# Fitting a helical minibinder to a DUF4783 domain

The surface we want to cover has two parts: a helix rich in hydrophobic side chains, and a sheet where aromatic residues lie among polar and charged ones. It belongs to a DUF4783 domain-containing protein from a Bacteroidia bacterium.

Here is the target: MKHLSSFTKCSALFALLMLANLSFALAQPNAKVENAFAAGDAAELALLFNSTVEIRILDEENVYAKQQAAVVLDTFFRKYSPSSFSVQHRNNRDNNSFIIGTLQCQSDSFRVSIFLKDSNATQKITQISISKAANF

And here is our starting binder, 92 residues long: SNDKEILIIMMIYYIIFLKKEIEKLQFSIKDIIKDIKEYIKRKKKKGNGENEEDEEDKLENMIEYLIELLAQLLRYIIQIIITIIMIIELLN

Predicted complex (target, then binder):
């Protein structure tokens, strides 16, 4: 067993650790929700709204009709000017979905949570929560 | 001998990278725990059954995310321990 040096054993194990981390970077299909957030396109998001949507922005929460929810989100997007949206978690169940991501804006970062419910073979947004993200 | 020192330096940088990832993960864990607590507080305040199935689904999704974050945290900690053991082995 002394035929393999410590260097060779450690190099191989370290390479295996690095390779193990690579496998979780799988390609995911782009979703309309993610692209709309990245572009700051409240009108595109509104196409997916349920008839009423609960929106929480920076600890202010209300339930809005579809049209009002679009106005509220458009106001937020105009104030902060999003540039990209990075999904950190997506959970798809039979009747519902949950998305968590980071919205990068010009001078701020926000944590975004999105709940969707399946209805008649379509997904509808029922809740959006936006809070400040930690700076890294 | 030069190759050995380079490998140790790479392992040290990897540990630093993992510590930074753990910090981000701790913030995410804190955030989702806050969300779960606030959700339970709201459910207790409303106390209605009309949207019970939808509300239970939301809680289930948040708890599943928390479990995934805790599992990832454990995986990073284990990788740091393994990397430290490899550095000690190379220094002997």
């Amino acid at each position: 067993m002394k035929h393999l040096s410590s260097f060779t054993k450690c190099s191989a194990l370290f390479a295996l650790l690095m390779l193990a981390n690579l496998s979780f970077a799988l390609a995911q299909p782009n979703a309309k929700v993610e692209n709309a957030f990245a572009a700051g396109d409240a009108a595109e998001l509104a196409l997916l709204f349920n008839s009423t949507v609960e929106i929480r922005i920076l600890d202010e929460e209300n339930v809005y009709a579809k049209q009002q929810a679009a106005v509220v989100l458009d106001t937020f997007f105009r104030k902060y000017s999003p540039s990209s949206f990075s999904v950190q978690h997506r959970n798809n169940r039979d009747n519902n979905s949950f998305i968590i991501g980071t919205l990068q804006c010009q001078s701020d970062s926000f944590r975004v949570s999105i709940f969707l419910k399946d209805s008649n073979a379509t997904q509808k947004i029922t809740q959006i929560s936006i809070s400040k993200a930690a700076n890294f | 001998s030069n190759d050995k020192e380079i490998l140790i330096i790479m392992m040290i940088y990897y540990i630093i990278f993992l510590k930074k990832e753990i910090e981000k993960l701790q913030f995410s864990i804190k955030d989702i725990i806050k969300d779960i607590k606030e959700y339970i507080k709201r459910k207790k305040k409303k106390g209605n059954g009309e949207n019970e199935e939808d509300e239970e689904d939301k809680l289930e999704n948040m708890i599943e995310y928390l479990i995934e974050l805790l599992a990832q945290l454990l995986r990073y900690i284990i990788q740091i321990i393994i990397t430290i053991i490899m550095i000690i082995e190379l220094l002997n």

Every structure and outcome we discuss comes from computer prediction rather than laboratory measurement. At each step, a script makes substitutions in the current lead, the best design so far, and we compare the two.

## Step 1: R75K

We begin with R75K, which ranks about the same as the starting design. The arginine, in the binder's second helix, has no lasting hold on the target, and lysine only grazes target N21. We keep arginine.

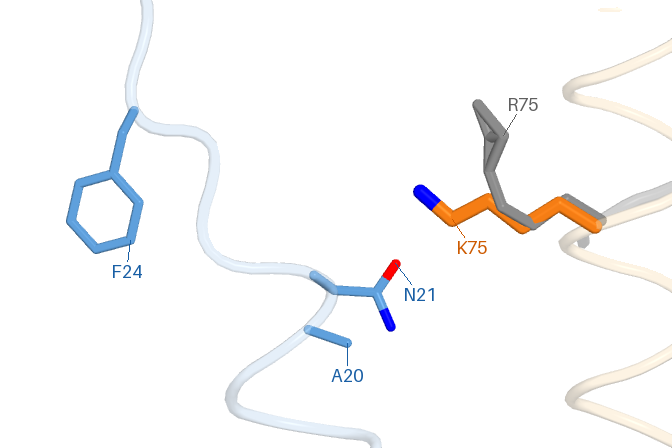
R75K near target A20, N21 and F24, with the old side chain gray, the new one orange and target residues blue. Only one of the repeated predictions is pictured each time, with dashes for its possible hydrogen bonds; the text counts only contacts that most of the models share.

## Step 2: K58R

With K58R, predicted affinity holds steady. Both side chains rest against target F115 and hydrogen-bond to Q127. Arginine adds a salt bridge to target E54, but binder N61 loses its hydrogen bond to R93, perhaps offsetting the gain. Lysine stays.

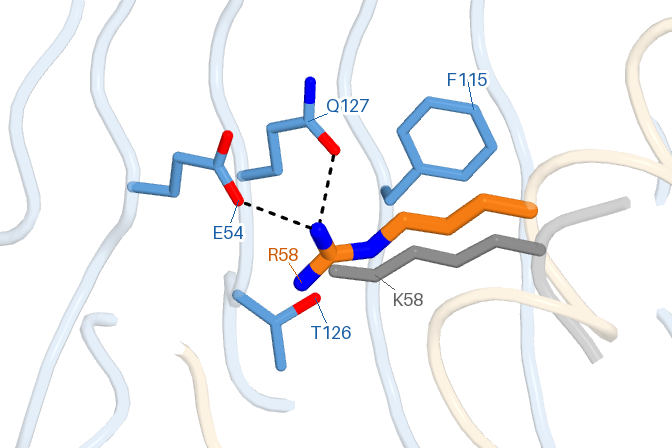
K58R with target E54, F115, T126 and Q127.

## Step 3: R42K and E60I

Together, R42K and E60I leave the ranking essentially unchanged. In the first helix, lysine preserves the salt bridge to target E61, adds one to target E54, and no longer sits close to the like-charged R56. Binder position 60 just brushes target R93 either way. Neither substitution is kept.

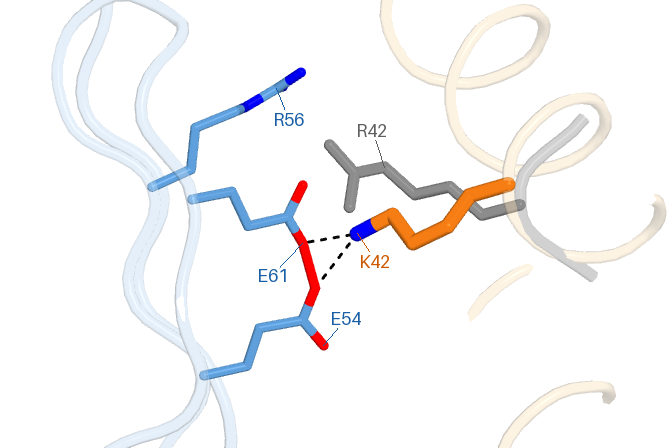
R42K with target E54, R56 and E61.

## Step 4: E23Q and D54V

E23Q with D54V is predicted to bind about as well as the current lead. Binder position 23 stays clear of the target, while valine gives up the aspartate's salt bridge to target K117. That bridge appears dispensable in this design, though we retain the original residues.

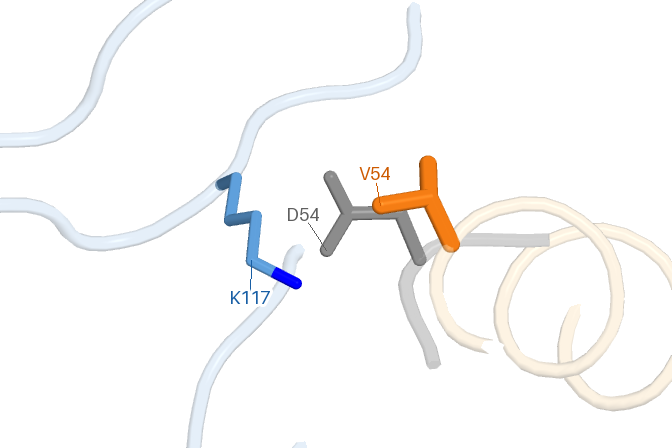
D54V beside target K117.

## Step 5: R75W

R75W makes no appreciable difference to the ranking. Even tryptophan only skims target L17 and N21, so this position probably lies too near the edge to bury a large ring. We leave it out.

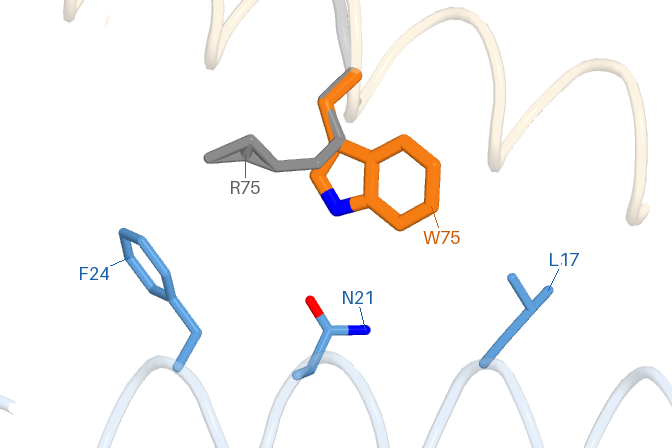
R75W near target L17, N21 and F24.

## Step 6: N61L

With N61L, predicted affinity increases greatly. The asparagine, in the second helix, touches target F98 and hydrogen-bonds to N91, R93 and N96. Leucine nestles against all of these, plus N92 and S97, with a backbone hydrogen bond to N91. Nearby, binder I32 now meets F98 and binder D54 hydrogen-bonds to N96, although binder K58 loses its bond to Q127.

Why might leucine suit such polar surroundings? Burying an amide means stripping away water, a cost its hydrogen bonds may hardly repay. Leucine probably fills the space beside the aromatic ring more cheaply. This design becomes the current lead.

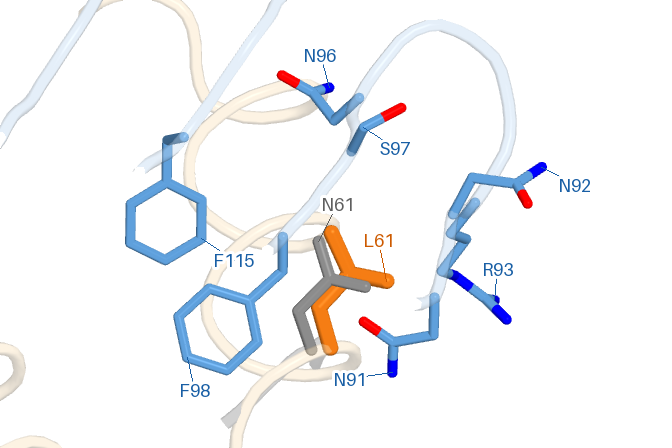
N61L among target N91, N92, R93, N96, S97, F98 and F115.

## Step 7: I32F and K58R

The combination of I32F and K58R ranks worse. Isoleucine, in the first helix, leans on target F98; phenylalanine also reaches I100, but binder Y65 loses touch with F98. Arginine, like lysine, lies against target F115. This pair alone cannot tell us which substitution is responsible, and we keep neither.

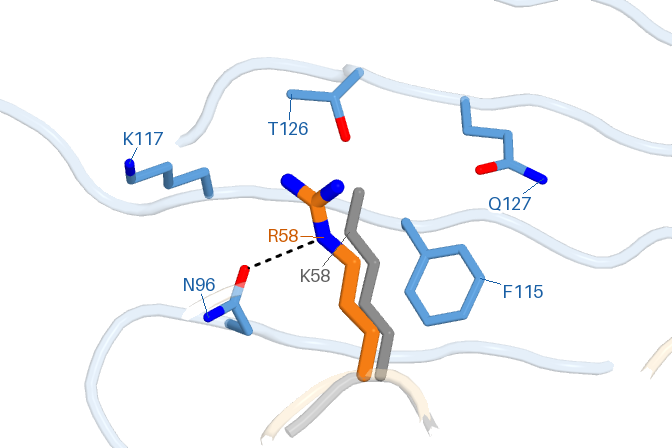
K58R with target N96, F115, K117, T126 and Q127.

## Step 8: I32F

On its own, I32F is predicted to bind worse. The ring extends beyond target F98 to I100 and R111, while binder Y65 slips off F98 and binder L61 off S97. The extra bulk seems to disturb neighbors that already fit. Isoleucine remains.

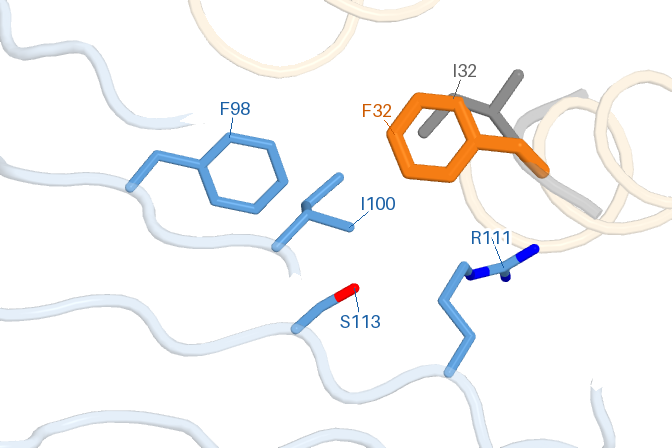
I32F with target F98, I100, R111 and S113.

## Step 9: Y13A and M86L

Next come Y13A and M86L, and the ranking hardly moves. Binder position 13 engages the target with neither side chain. In the second helix, leucine takes over methionine's hydrophobic contacts with target C10, L13 and F14. The current lead stands.

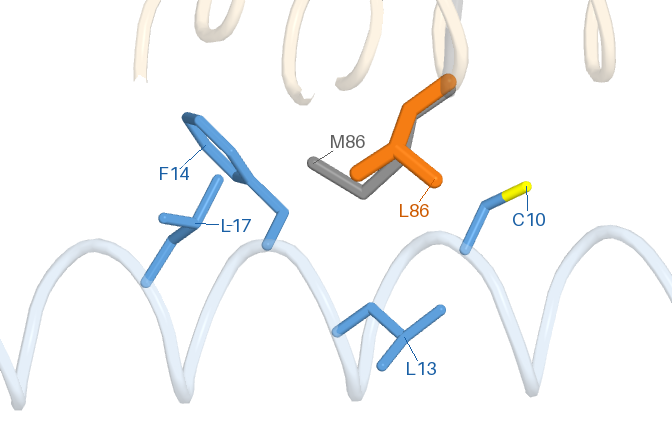
M86L against target C10, L13, F14 and L17.

## Step 10: I32F and R75K

Predicted affinity decreases when I32F is paired with R75K. Phenylalanine again spans target F98 and I100, and lysine only grazes A20 and N21. The disrupted contacts differ this time, including binder D57 against target N96. Since I32F also ranks worse alone, it is the likely cause. We discard both.

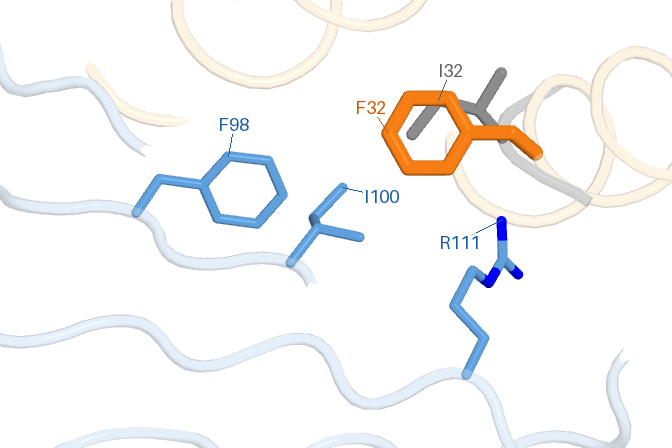
I32F with target F98, I100 and R111.

## Step 11: D54I and K58A

D54I together with K58A ranks far worse. Isoleucine forfeits the aspartate's hydrogen bond to target N96 and its salt bridge to K117. Alanine still touches target F115, though it has much less surface to offer. Binder D57 also loses its salt bridge to R93.

Remember that valine at 54 is tolerated in step 4, before N61L. The loss here could reflect the shortened side chain at 58, a greater role for D54 in the current lead, or both. Neither substitution goes forward.

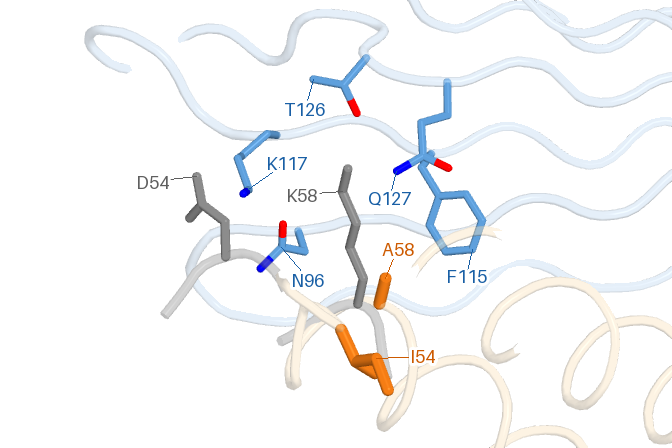
D54I and K58A with target N96, F115, K117, T126 and Q127.

## Step 12: E68Q

For E68Q, the ranking is level with the current lead. Glutamine preserves glutamate's hydrogen bond to target H89, suggesting that this second-helix contact needs no negative charge. We stay with glutamate.

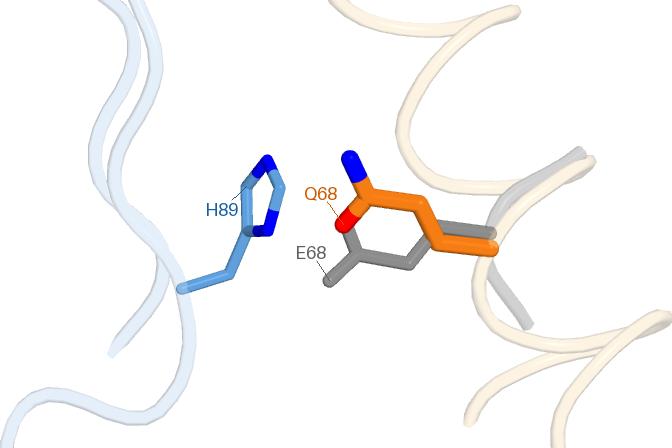
E68Q beside target H89.

## Step 13: M10G and L90R

M10G with L90R leaves predicted affinity about where it is. Glycine gives up most of methionine's contact with target F14. Arginine, near the binder's C-terminus, still touches target C10, leaves F7, and hydrogen-bonds to S6 in place of binder E89. This end seems forgiving, but neither substitution is adopted.

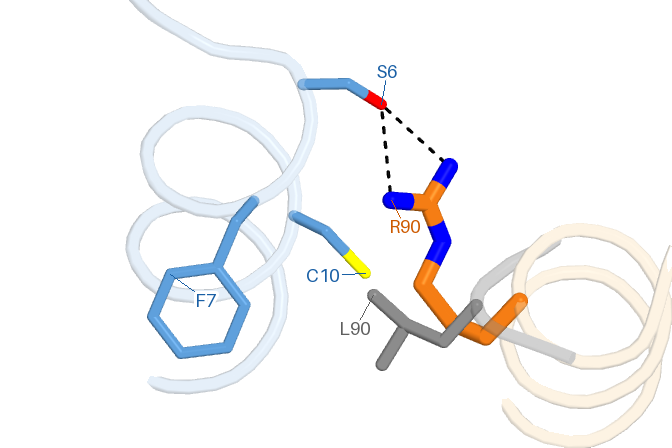
L90R with target S6, F7 and C10.

## Step 14: M86L

Taken alone, M86L ranks alongside the current lead. Leucine covers target C10, L13 and F14 just as methionine does, so the patch apparently accepts either hydrophobic shape. Methionine stays.

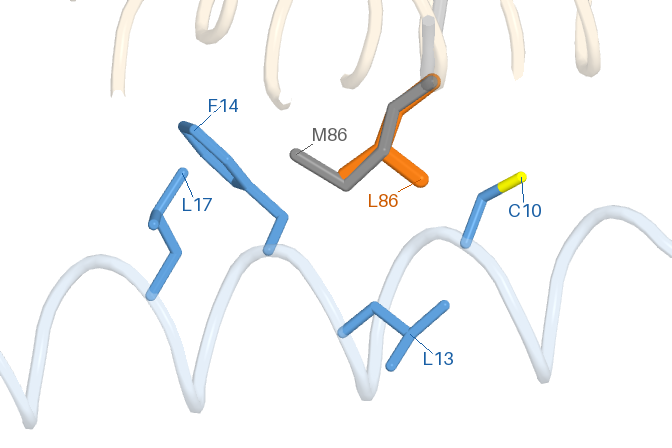
M86L beside target C10, L13, F14 and L17.

## Step 15: K58R

Now that leucine occupies position 61, K58R is again predicted to bind much as the current lead does. Both long, positive side chains lie along target F115. This points to I32F as the source of the loss in step 7. We keep lysine.

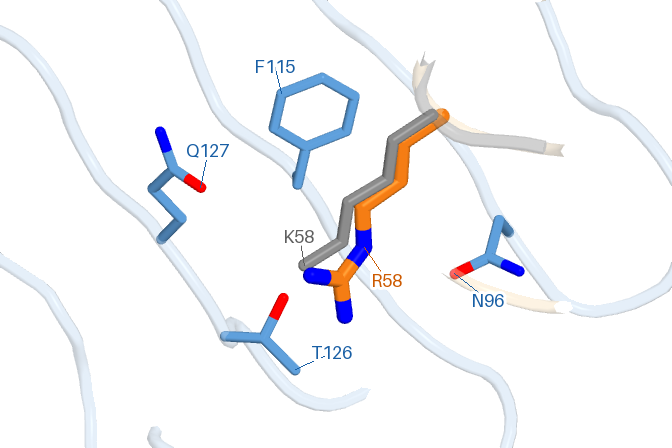
K58R near target N96, F115, T126 and Q127.

## Step 16: M86I

M86I brings no real change in rank. Isoleucine holds target C10 and L13 but no longer reaches F14, and binder E89 lets go of S6. Those contacts appear to matter little here, and the current lead is unchanged.

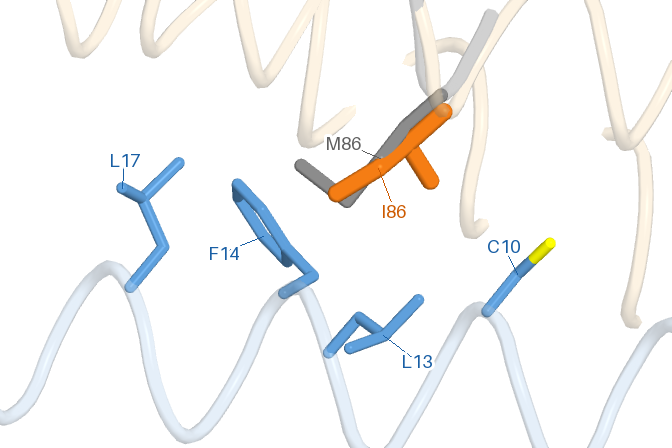
M86I with target C10, L13, F14 and L17.

## Step 17: Y39H and R42N

With Y39H and R42N, both in the first helix, the design ranks better. Position 39 makes no sustained target contact before or after. Asparagine at 42 gives up arginine's salt bridges to target E54 and E61, but also removes a positive charge beside R56. Binder K58 regains its hydrogen bond to target Q127.

Relief of repulsion may help, yet R42K also avoids R56 in step 3 without a gain. The contacts do not settle the explanation, and neither substitution is tested alone. We carry both forward.

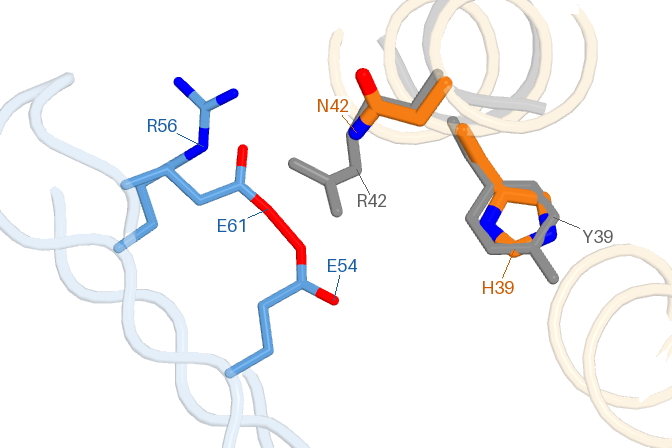
R42N and Y39H, with target E54, R56 and E61.

## What this target wants

The best design combines N61L, Y39H and R42N. It ranks far better than the start, and its interface is predicted with confidence.

Its sequence is: SNDKEILIIMMIYYIIFLKKEIEKLQFSIKDIIKDIKEHIKNKKKKGNGENEEDEEDKLELMIEYLIELLAQLLRYIIQIIITIIMIIELLN

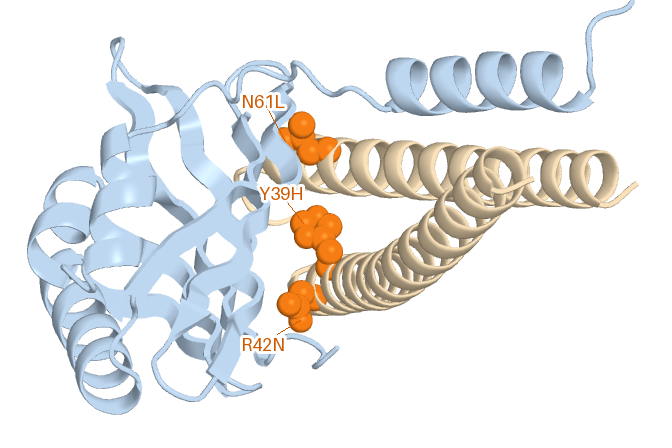
The final complex, with the target pale blue, the binder pale orange and side chains that differ from the start as orange spheres.

Above all, the predictions favor hydrophobic side chains that fit around target F98: leucine at binder position 61 and isoleucine at 32, accompanied by M62 and Y65. Avoid phenylalanine at 32, which ranks worse in every combination tried.

Around that center, the models favor keeping binder D54 near target N96 and K117, and a long lysine or arginine at 58 along F115. Avoid replacing both with nonpolar residues. Binder D31 and D35 pair with target R111, and E38 with R56, though these bridges go untested by substitution. The ranking prefers neutral asparagine at 42 together with histidine at 39, and either glutamate or glutamine serves at 68.

Against the target's helix, binder L7, M11, Y14, I82 and M86 supply hydrophobic cover, with methionine, leucine and isoleucine ranking alike at 86. The substitutions tried there, and at the peripheral position 75, bring no predicted gain; the clearest benefit comes from a close fit on the sheet.